# Designing a minibinder against a dioxygenase ferredoxin subunit

The target is a dioxygenase ferredoxin subunit from Pseudomonadota.

Target sequence: MGFVAIAAADELAVDEMKAFELDGRRLLLVRAEDGFYVVDEMCTHEDYSLALGCIKGRRIKCSLHGSYFDLATGEPDEEPADEPICSYRVKVEDGQVWVDPEQTRPESRCRR

Starting binder sequence: GGKRIRVKLVMKVEDKKRRHEYMKGLHNMLLNYKAPDMRPMSLDFEEEKDGTAYAEIMFKDVKPEVTEEDVRRRIENKLKELGLPFKVLEVKRQ

In silico complex, binder last:
Amino acid sequence: MGFVAIAAADELAVDEMKAFELDGRRLLLVRAEDGFYVVDEMCTHEDYSLALGCIKGRRIKCSLHGSYFDLATGEPDEEPADEPICSYRVKVEDGQVWVDPEQTRPESRCRR
Amino acid sequence: GGKRIRVKLVMKVEDKKRRHEYMKGLHNMLLNYKAPDMRPMSLDFEEEKDGTAYAEIMFKDVKPEVTEEDVRRRIENKLKELGLPFKVLEVKRQ
């Protein structure tokens, strides 16, 4: 499908995040040190939002069970999480962050 | 004076299912938290084998007039309102 603008590129500081909804999907915009990521908001282990998770480098921690998810691949780093979250294609153009919610990143290991 | 305030909390609930429901309750409280003078930044939990759960909340963009005692009172009131059995251990401006 197409890219949709979701935020101004200067709207978030590094290590900040913003939950949003697009086409009925709950998503999470994250600004890490190396750029922007958009991932599923909900942790795959349980119906639990990552929106207050701690960011460390290119990873976000689920506060409920302590697993970290890689923001590019979506893979958890240890139990109890066992399935990746989806990470979507993102670009920065014209001062805005764009996401294509129908395309995962090449690195994303989730199954759509 | 920094612009961040850390809140440490604790509860002890031996039943894991109930303990996790309370942890989700605290998380939901923060997701819905609205105030003109501070914003939730993060929530982190640490569980012990005996059913003790520690929680750490970080608030950001905390305005200078907000005091540690004010934050303690706000959080204690919300915990009581929602029936969450956490006790506030510490509130400290970063």
């Amino acid at each position: 499908m197409g890219f949709v603008a979701i935020a101004a590129a200067d709207e978030l500081a590094v290590d900040e995040m913003k939950a949003f909804e697009l086409d009925g999907r709950r998503l999470l915009l994250v600004r890490a040190e190396d750029g922007f990521y958009v991932v599923d908001e909900m942790c795959t282990h349980e119906d639990y939002s990552l929106a207050l998770g701690c960011i460390k480098g290119r990873r976000i921690k689920c506060s409920l069970h302590g697993s970290y998810f890689d923001l590019a691949t979506g893979e958890p780093d240890e139990e109890p999480a066992d399935e990746p979250i989806c990470s979507y294609r993102v670009k920065v153009e014209d001062g805005q962050v764009w996401v294509d919610p129908e395309q995962t990143r090449p690195e994303s290991r989730c199954r759509r | 004076g920094g612009k961040r305030i850390r809140v440490k909390l604790v509860m002890k609930v031996e039943d894991k299912k109930r303990r996790h429901e309370y942890m989700k309750g605290l998380h939901n409280m923060l997701l819905n938290y609205k105030a003109p003078d501070m914003r939730p930044m993060s929530l982190d939990f640490e569980e012990e084998k005996d059913g003790t759960a520690y929680a750490e909340i970080m608030f950001k963009d905390v305005k200078p007039e907000v005091t540690e005692e004010d934050v303690r009172r706000r959080i204690e009131n919300k915990l009581k309102e929602l029936g969450l059995p956490f006790k506030v251990l510490e509130v400290k401006r970063q």

No experiment stands behind the structures or binding outcomes below; all are predictions.

## 1. Lysine in place of Met23

Met23, in the binder's first helix, rests against target Leu64. With lysine in place, the binder is predicted to outperform the starting sequence.

Lys23 keeps that contact and adds a hydrogen bond to the backbone of target Leu64, although binder Lys24 loses its salt bridge to target Glu46. Lysine probably suits the site because its hydrocarbon stem can pack while its tip donates a hydrogen bond. This variant becomes the parent sequence, on which further mutations are made.

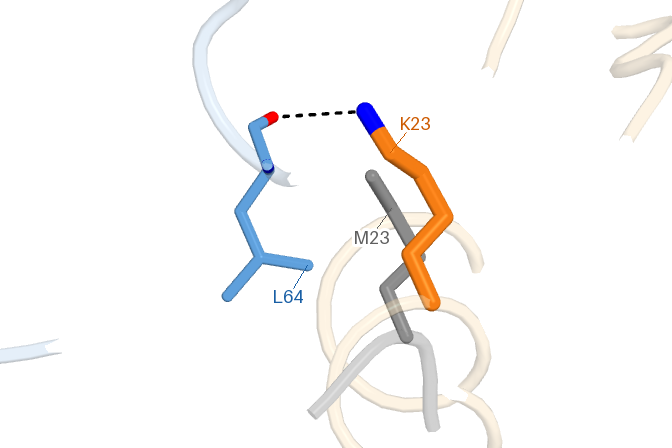
Lysine in place of Met23 beside target Leu64, with the old side chain gray, the new one orange and the target blue. The close-ups each come from a single predicted structure, whose polar contacts are dashed; the text counts only contacts that most of the models share.

## 2. Lysine in place of Leu30, tyrosine in place of Asp44

Binder Leu30, in the first helix, touches target Leu52. Binder Asp44, on the second strand, touches target Cys54 and forms a salt bridge with target Lys61. The predictions point to a large loss in affinity, and the parent sequence stays.

The variant cannot be placed reliably on the target, so its contacts are unknown. Putting a charge against a leucine or removing the salt bridge could each be costly, but their effects cannot be separated here.

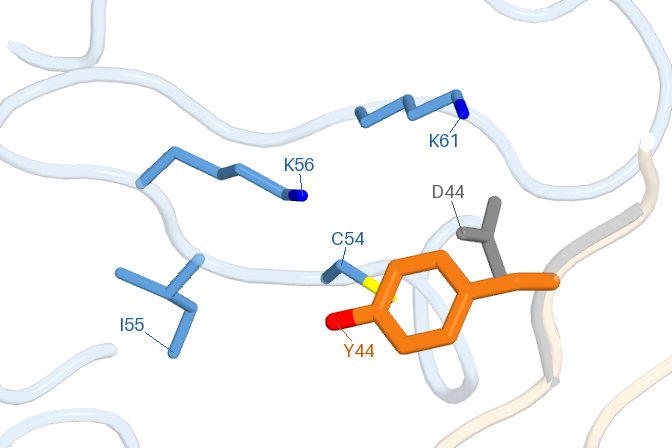
Tyrosine in place of Asp44, overlaid on the parent's pose near target Cys54, Ile55, Lys56 and Lys61.

## 3. Glutamate in place of Lys49

Lys49 lies in a binder loop with no lasting target contact. The variant is predicted to bind about as strongly as the parent sequence and is not kept.

Glu49 also stays clear of the target, which probably explains why reversing the charge matters so little.

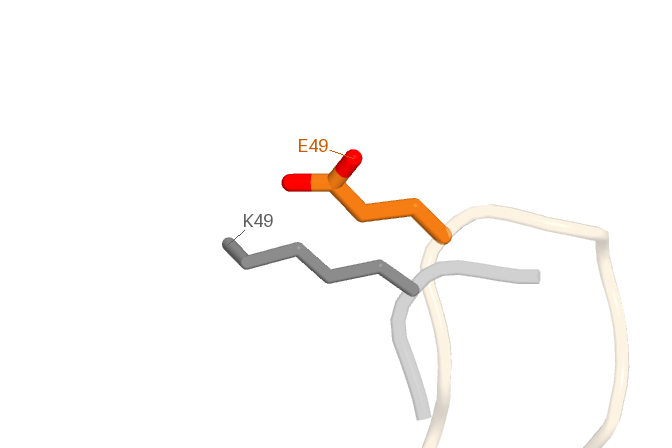
Glutamate in place of Lys49, with no target residue near enough to draw.

## 4. Isoleucine in place of Met58

Met58, on the binder's third strand, has no regular partner on the target. With isoleucine in place, the binder roughly matches the parent sequence in predicted affinity.

One hydrophobic residue replaces another without engaging the target. Methionine is retained.

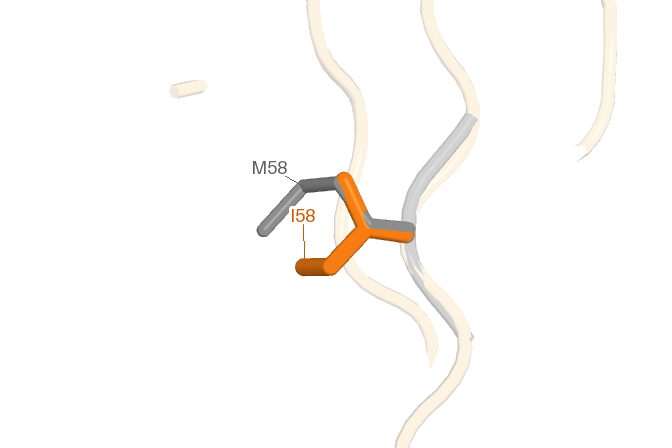
Isoleucine in place of Met58, too far from the target for any of its residues to appear.

## 5. Asparagine in place of His27

His27, in the binder's first helix, touches target Ser49, Leu52 and Leu64 and hydrogen-bonds to the serine's backbone. The prediction suggests no real difference in affinity, and the mutation is set aside.

Asn27 instead lies against target Tyr48 and hydrogen-bonds to it and to target Ser63. The new interactions may simply offset those lost.

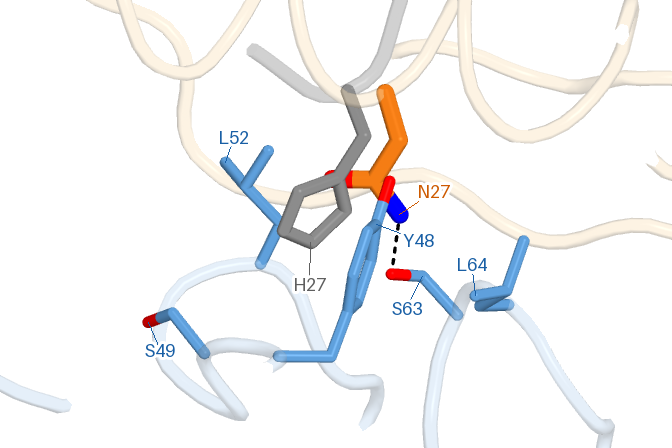
Asparagine in place of His27 among target Tyr48, Ser49, Leu52, Ser63 and Leu64.

## 6. Valine in place of His27

Valine removes the same binder ring from target Ser49, Leu52 and Leu64. This variant is expected to bind about as strongly as the parent sequence, which is retained.

Val27 touches only target Tyr48. Since valine has no polar group, a side-chain hydrogen bond seems dispensable here.

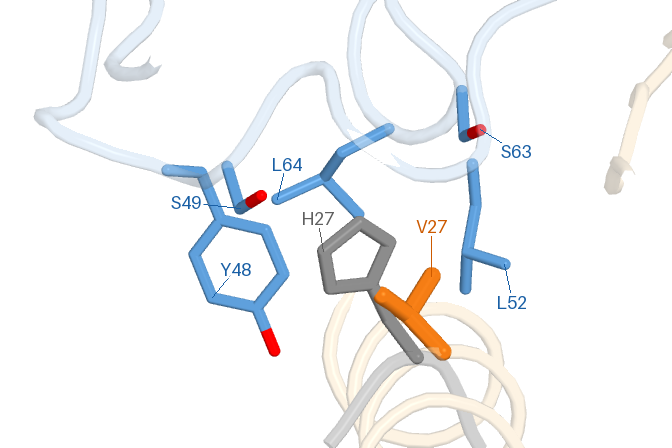
Valine in place of His27, shown with target Tyr48, Ser49, Leu52, Ser63 and Leu64.

## 7. Methionine in place of Leu31

One helical turn along, binder Leu31 meets target Ser49 and Leu52. With methionine in place, the binder surpasses the parent sequence in computed affinity.

Met31 keeps the contact with target Leu52 and reaches target Ala51 instead of Ser49, while binder Lys24 regains its salt bridge to target Glu46. A flexible, unbranched side chain may fit this nonpolar patch more closely. The mutation is carried forward.

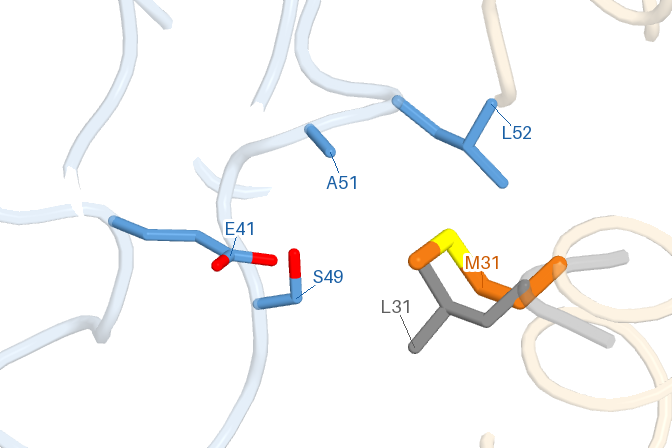
Methionine in place of Leu31 near target Glu41, Ser49, Ala51 and Leu52.

## 8. Isoleucine in place of Leu43

Leu43, on the binder's second strand, shares a main-chain hydrogen bond with target Leu52. The modelled affinity shows probably no real change, so leucine stays.

Ile43 preserves the bond, leans on target Leu52 and adds a backbone hydrogen bond to target Ser63, but binder Lys23 loses hold of target Leu64. These changes may balance.

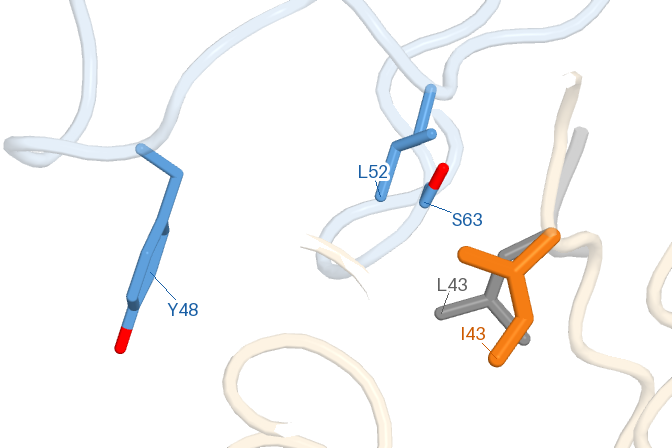
Isoleucine in place of Leu43 beside target Tyr48, Leu52 and Ser63.

## 9. Asparagine in place of Leu43

A polar side chain now replaces binder Leu43, whose backbone pairs with target Leu52. The variant is predicted to bind less strongly than the parent sequence and is dropped.

The backbone bond survives, and the contacts do not explain the loss. Leucine's hydrophobic bulk may help support this part of the binder.

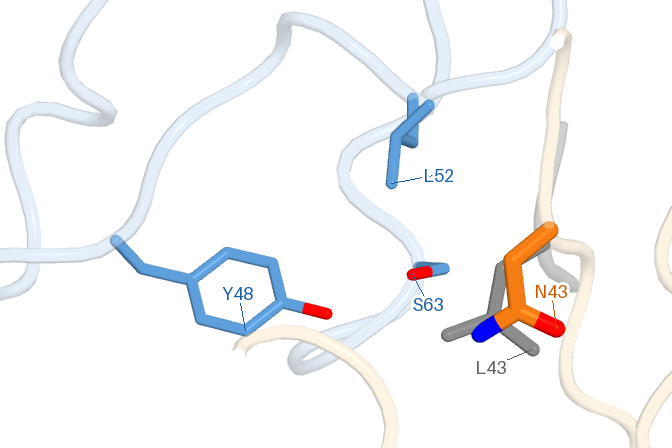
Asparagine in place of Leu43 beside target Tyr48, Leu52 and Ser63.

## 10. Threonine in place of Asp44

Binder Asp44 sits against target Cys54 and Lys61, pairing with the lysine's charge. With threonine in place, the binder is predicted to underperform the parent sequence.

Thr44 only grazes target Cys54, and the salt bridge disappears. Loss of the negative charge is the likely cause, and aspartate is retained.

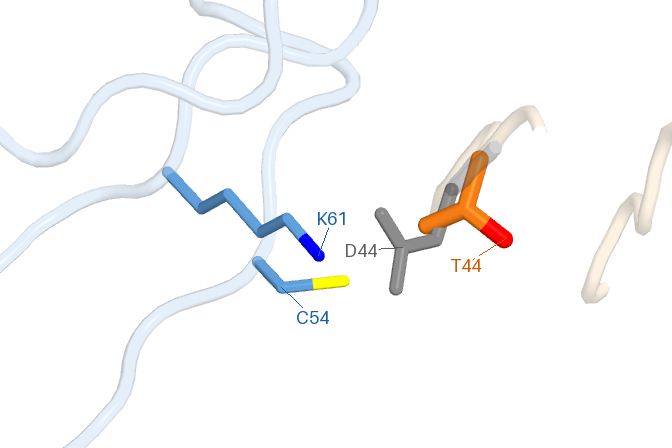
Threonine in place of Asp44 near target Cys54 and Lys61.

## 11. Phenylalanine in place of His27, isoleucine in place of Met38

Binder His27 now touches target Tyr48, Ser49 and Leu52 and hydrogen-bonds to the tyrosine. Met38, in a binder loop, makes no persistent target contact. The predictions indicate a gain in affinity, and both mutations enter the parent sequence.

Phe27 gives up the hydrogen bond but spreads across target Ser49, Leu52, Ser63 and Leu64, while Ile38 remains outside the interface. A large nonpolar ring plausibly spans the two leucines better than histidine, asparagine or valine. Neither mutation is tested alone, however, so neither can be given the credit.

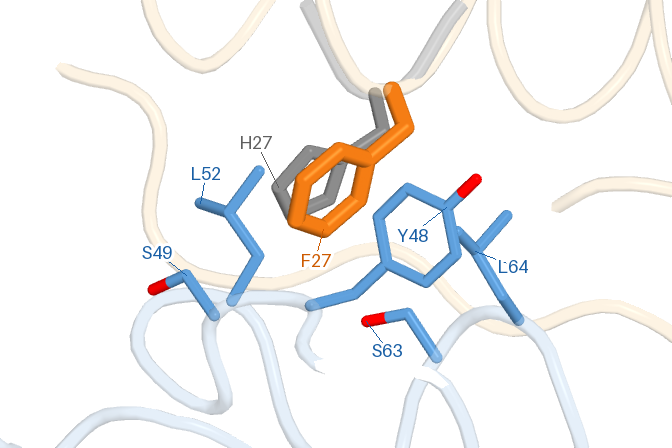
Phenylalanine in place of His27 among target Tyr48, Ser49, Leu52, Ser63 and Leu64.

## 12. Threonine in place of Leu43

In the new parent sequence, the backbone of Leu43 hydrogen-bonds to target Leu52 and Ser63. The threonine variant is computed to bind less strongly and is discarded.

Thr43 keeps both bonds and nestles against target Leu52, but binder Lys23 loses its hydrogen bond to target Leu64. As with asparagine, a smaller, more polar side chain may support the interface less well.

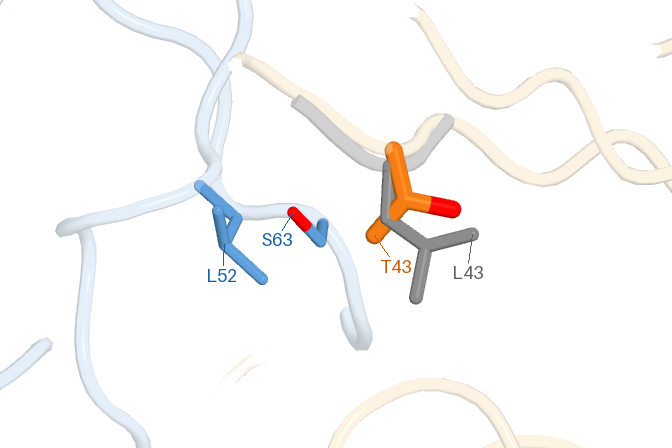
Threonine in place of Leu43 next to target Leu52 and Ser63.

## 13. Tyrosine in place of His20

His20, in the binder's first helix, only brushes target Glu46, Leu64 and His65. With tyrosine in place, predicted binding is about level with the parent sequence, which is kept.

Tyr20 hydrogen-bonds to target Glu46 and His65 and rests on the latter. Such bonds may bring little net benefit when they replace bonds to water.

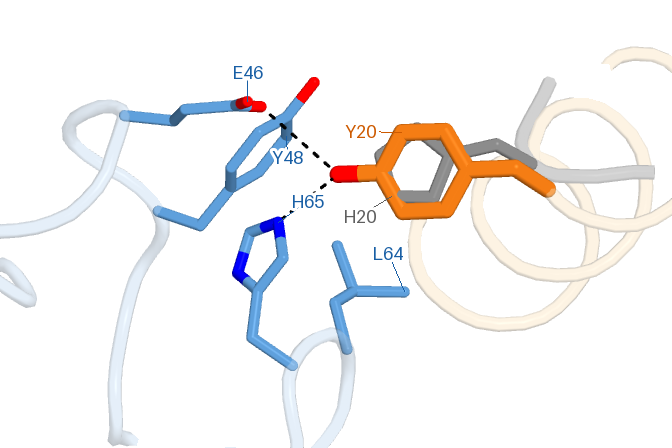
Tyrosine in place of His20 near target Glu46, Tyr48, Leu64 and His65.

## 14. Glutamate in place of Lys60

Lys60, on the binder's third strand, forms a salt bridge with target Glu16. The prediction is a loss in affinity, so lysine stays.

Glu60 puts a negative charge close to that of target Glu16, probably turning attraction into repulsion. The same reversal at binder position 49, away from the target, has little predicted effect.

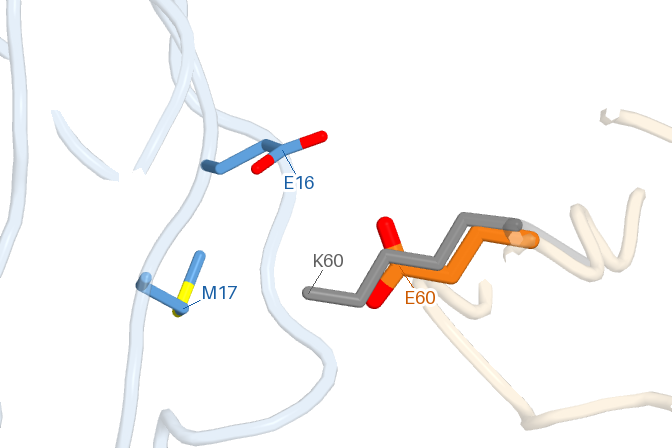
Glutamate in place of Lys60 near target Glu16 and Met17.

## 15. Tyrosine in place of Leu43

An aromatic side chain replaces binder Leu43, whose main chain bonds to target Leu52 and Ser63. The variant is expected to bind less strongly than the parent sequence and is not adopted.

Tyr43 retains both bonds and adds packing against target Ser63, so the contacts leave the decline unexplained. Taken together, the variants here suggest a preference for a medium-sized aliphatic residue.

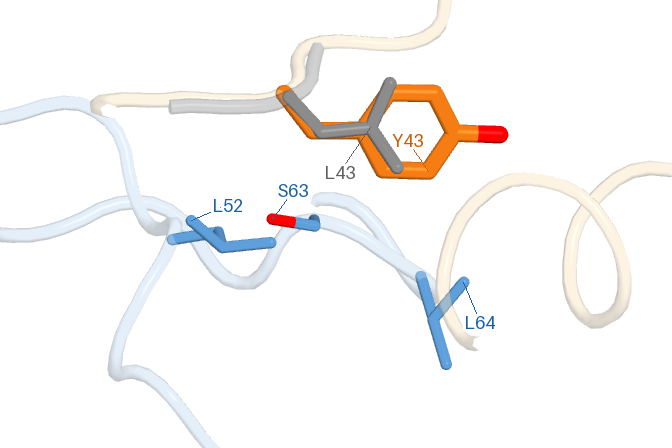
Tyrosine in place of Leu43 beside target Leu52, Ser63 and Leu64.

## 16. Glutamate in place of Asp44

Binder Asp44 contacts target Cys54 and forms an ion pair with target Lys61. With glutamate in place, the binder roughly matches the parent sequence in modelled affinity, and aspartate stays.

Glu44 preserves these contacts and adds a salt bridge to target Lys56. Comparison with threonine suggests that keeping the negative charge matters more than extending its reach.

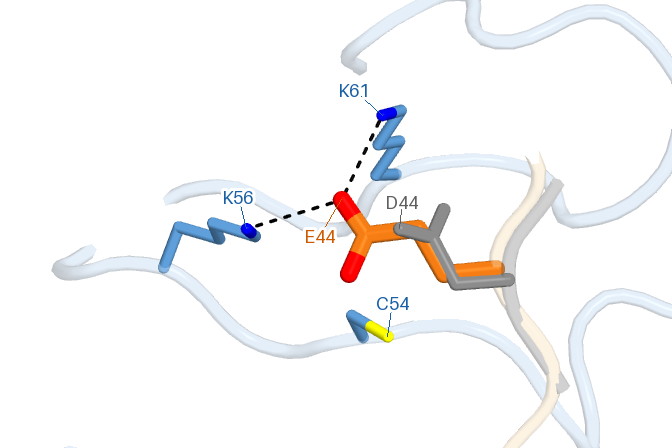
Glutamate in place of Asp44 near target Cys54, Lys56 and Lys61.

## What this target wants from a binder

The best design is variant 11, which carries Lys23, Phe27, Met31 and Ile38. It is predicted to bind far better than the starting sequence, and its interface is modelled with confidence.

Final binder sequence: GGKRIRVKLVMKVEDKKRRHEYKKGLFNMLMNYKAPDIRPMSLDFEEEKDGTAYAEIMFKDVKPEVTEEDVRRRIENKLKELGLPFKVLEVKRQ

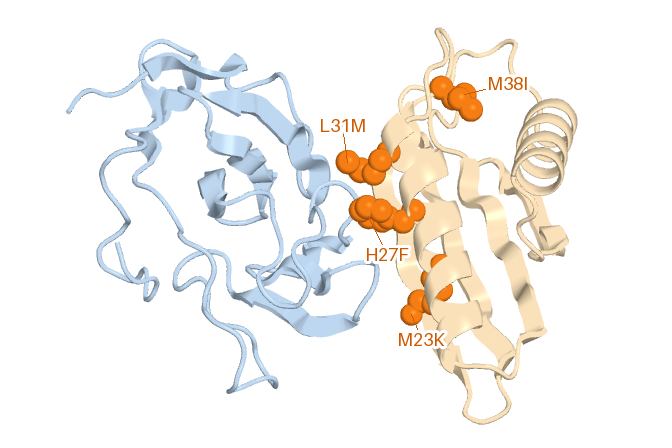
The final complex, with the target pale blue, the binder pale orange and the side chains that differ from the start as orange spheres.

The predictions favor a helix that covers target Leu52 and Leu64. On the binder, this means lysine at 23 to reach the target backbone and methionine at 31, alongside nonpolar Leu30 and a Lys24 that lies against target Tyr48 and Leu64. Position 27 tolerates several side chains, and phenylalanine is favored there, at least together with Ile38.

On the binder's second strand, position 43 hydrogen-bonds through its backbone yet fares best with leucine or isoleucine. Complementary charges complete the interface: aspartate or glutamate at binder position 44 faces target Lys61, while binder Arg4 and Lys60 pair with target Glu16.

The predictions disfavor polar or bulky aromatic residues at 43, loss of the acid at 44, a negative charge at 60, and especially Lys30 combined with Tyr44. Extra hydrogen bonds or salt bridges do not by themselves ensure better predicted binding.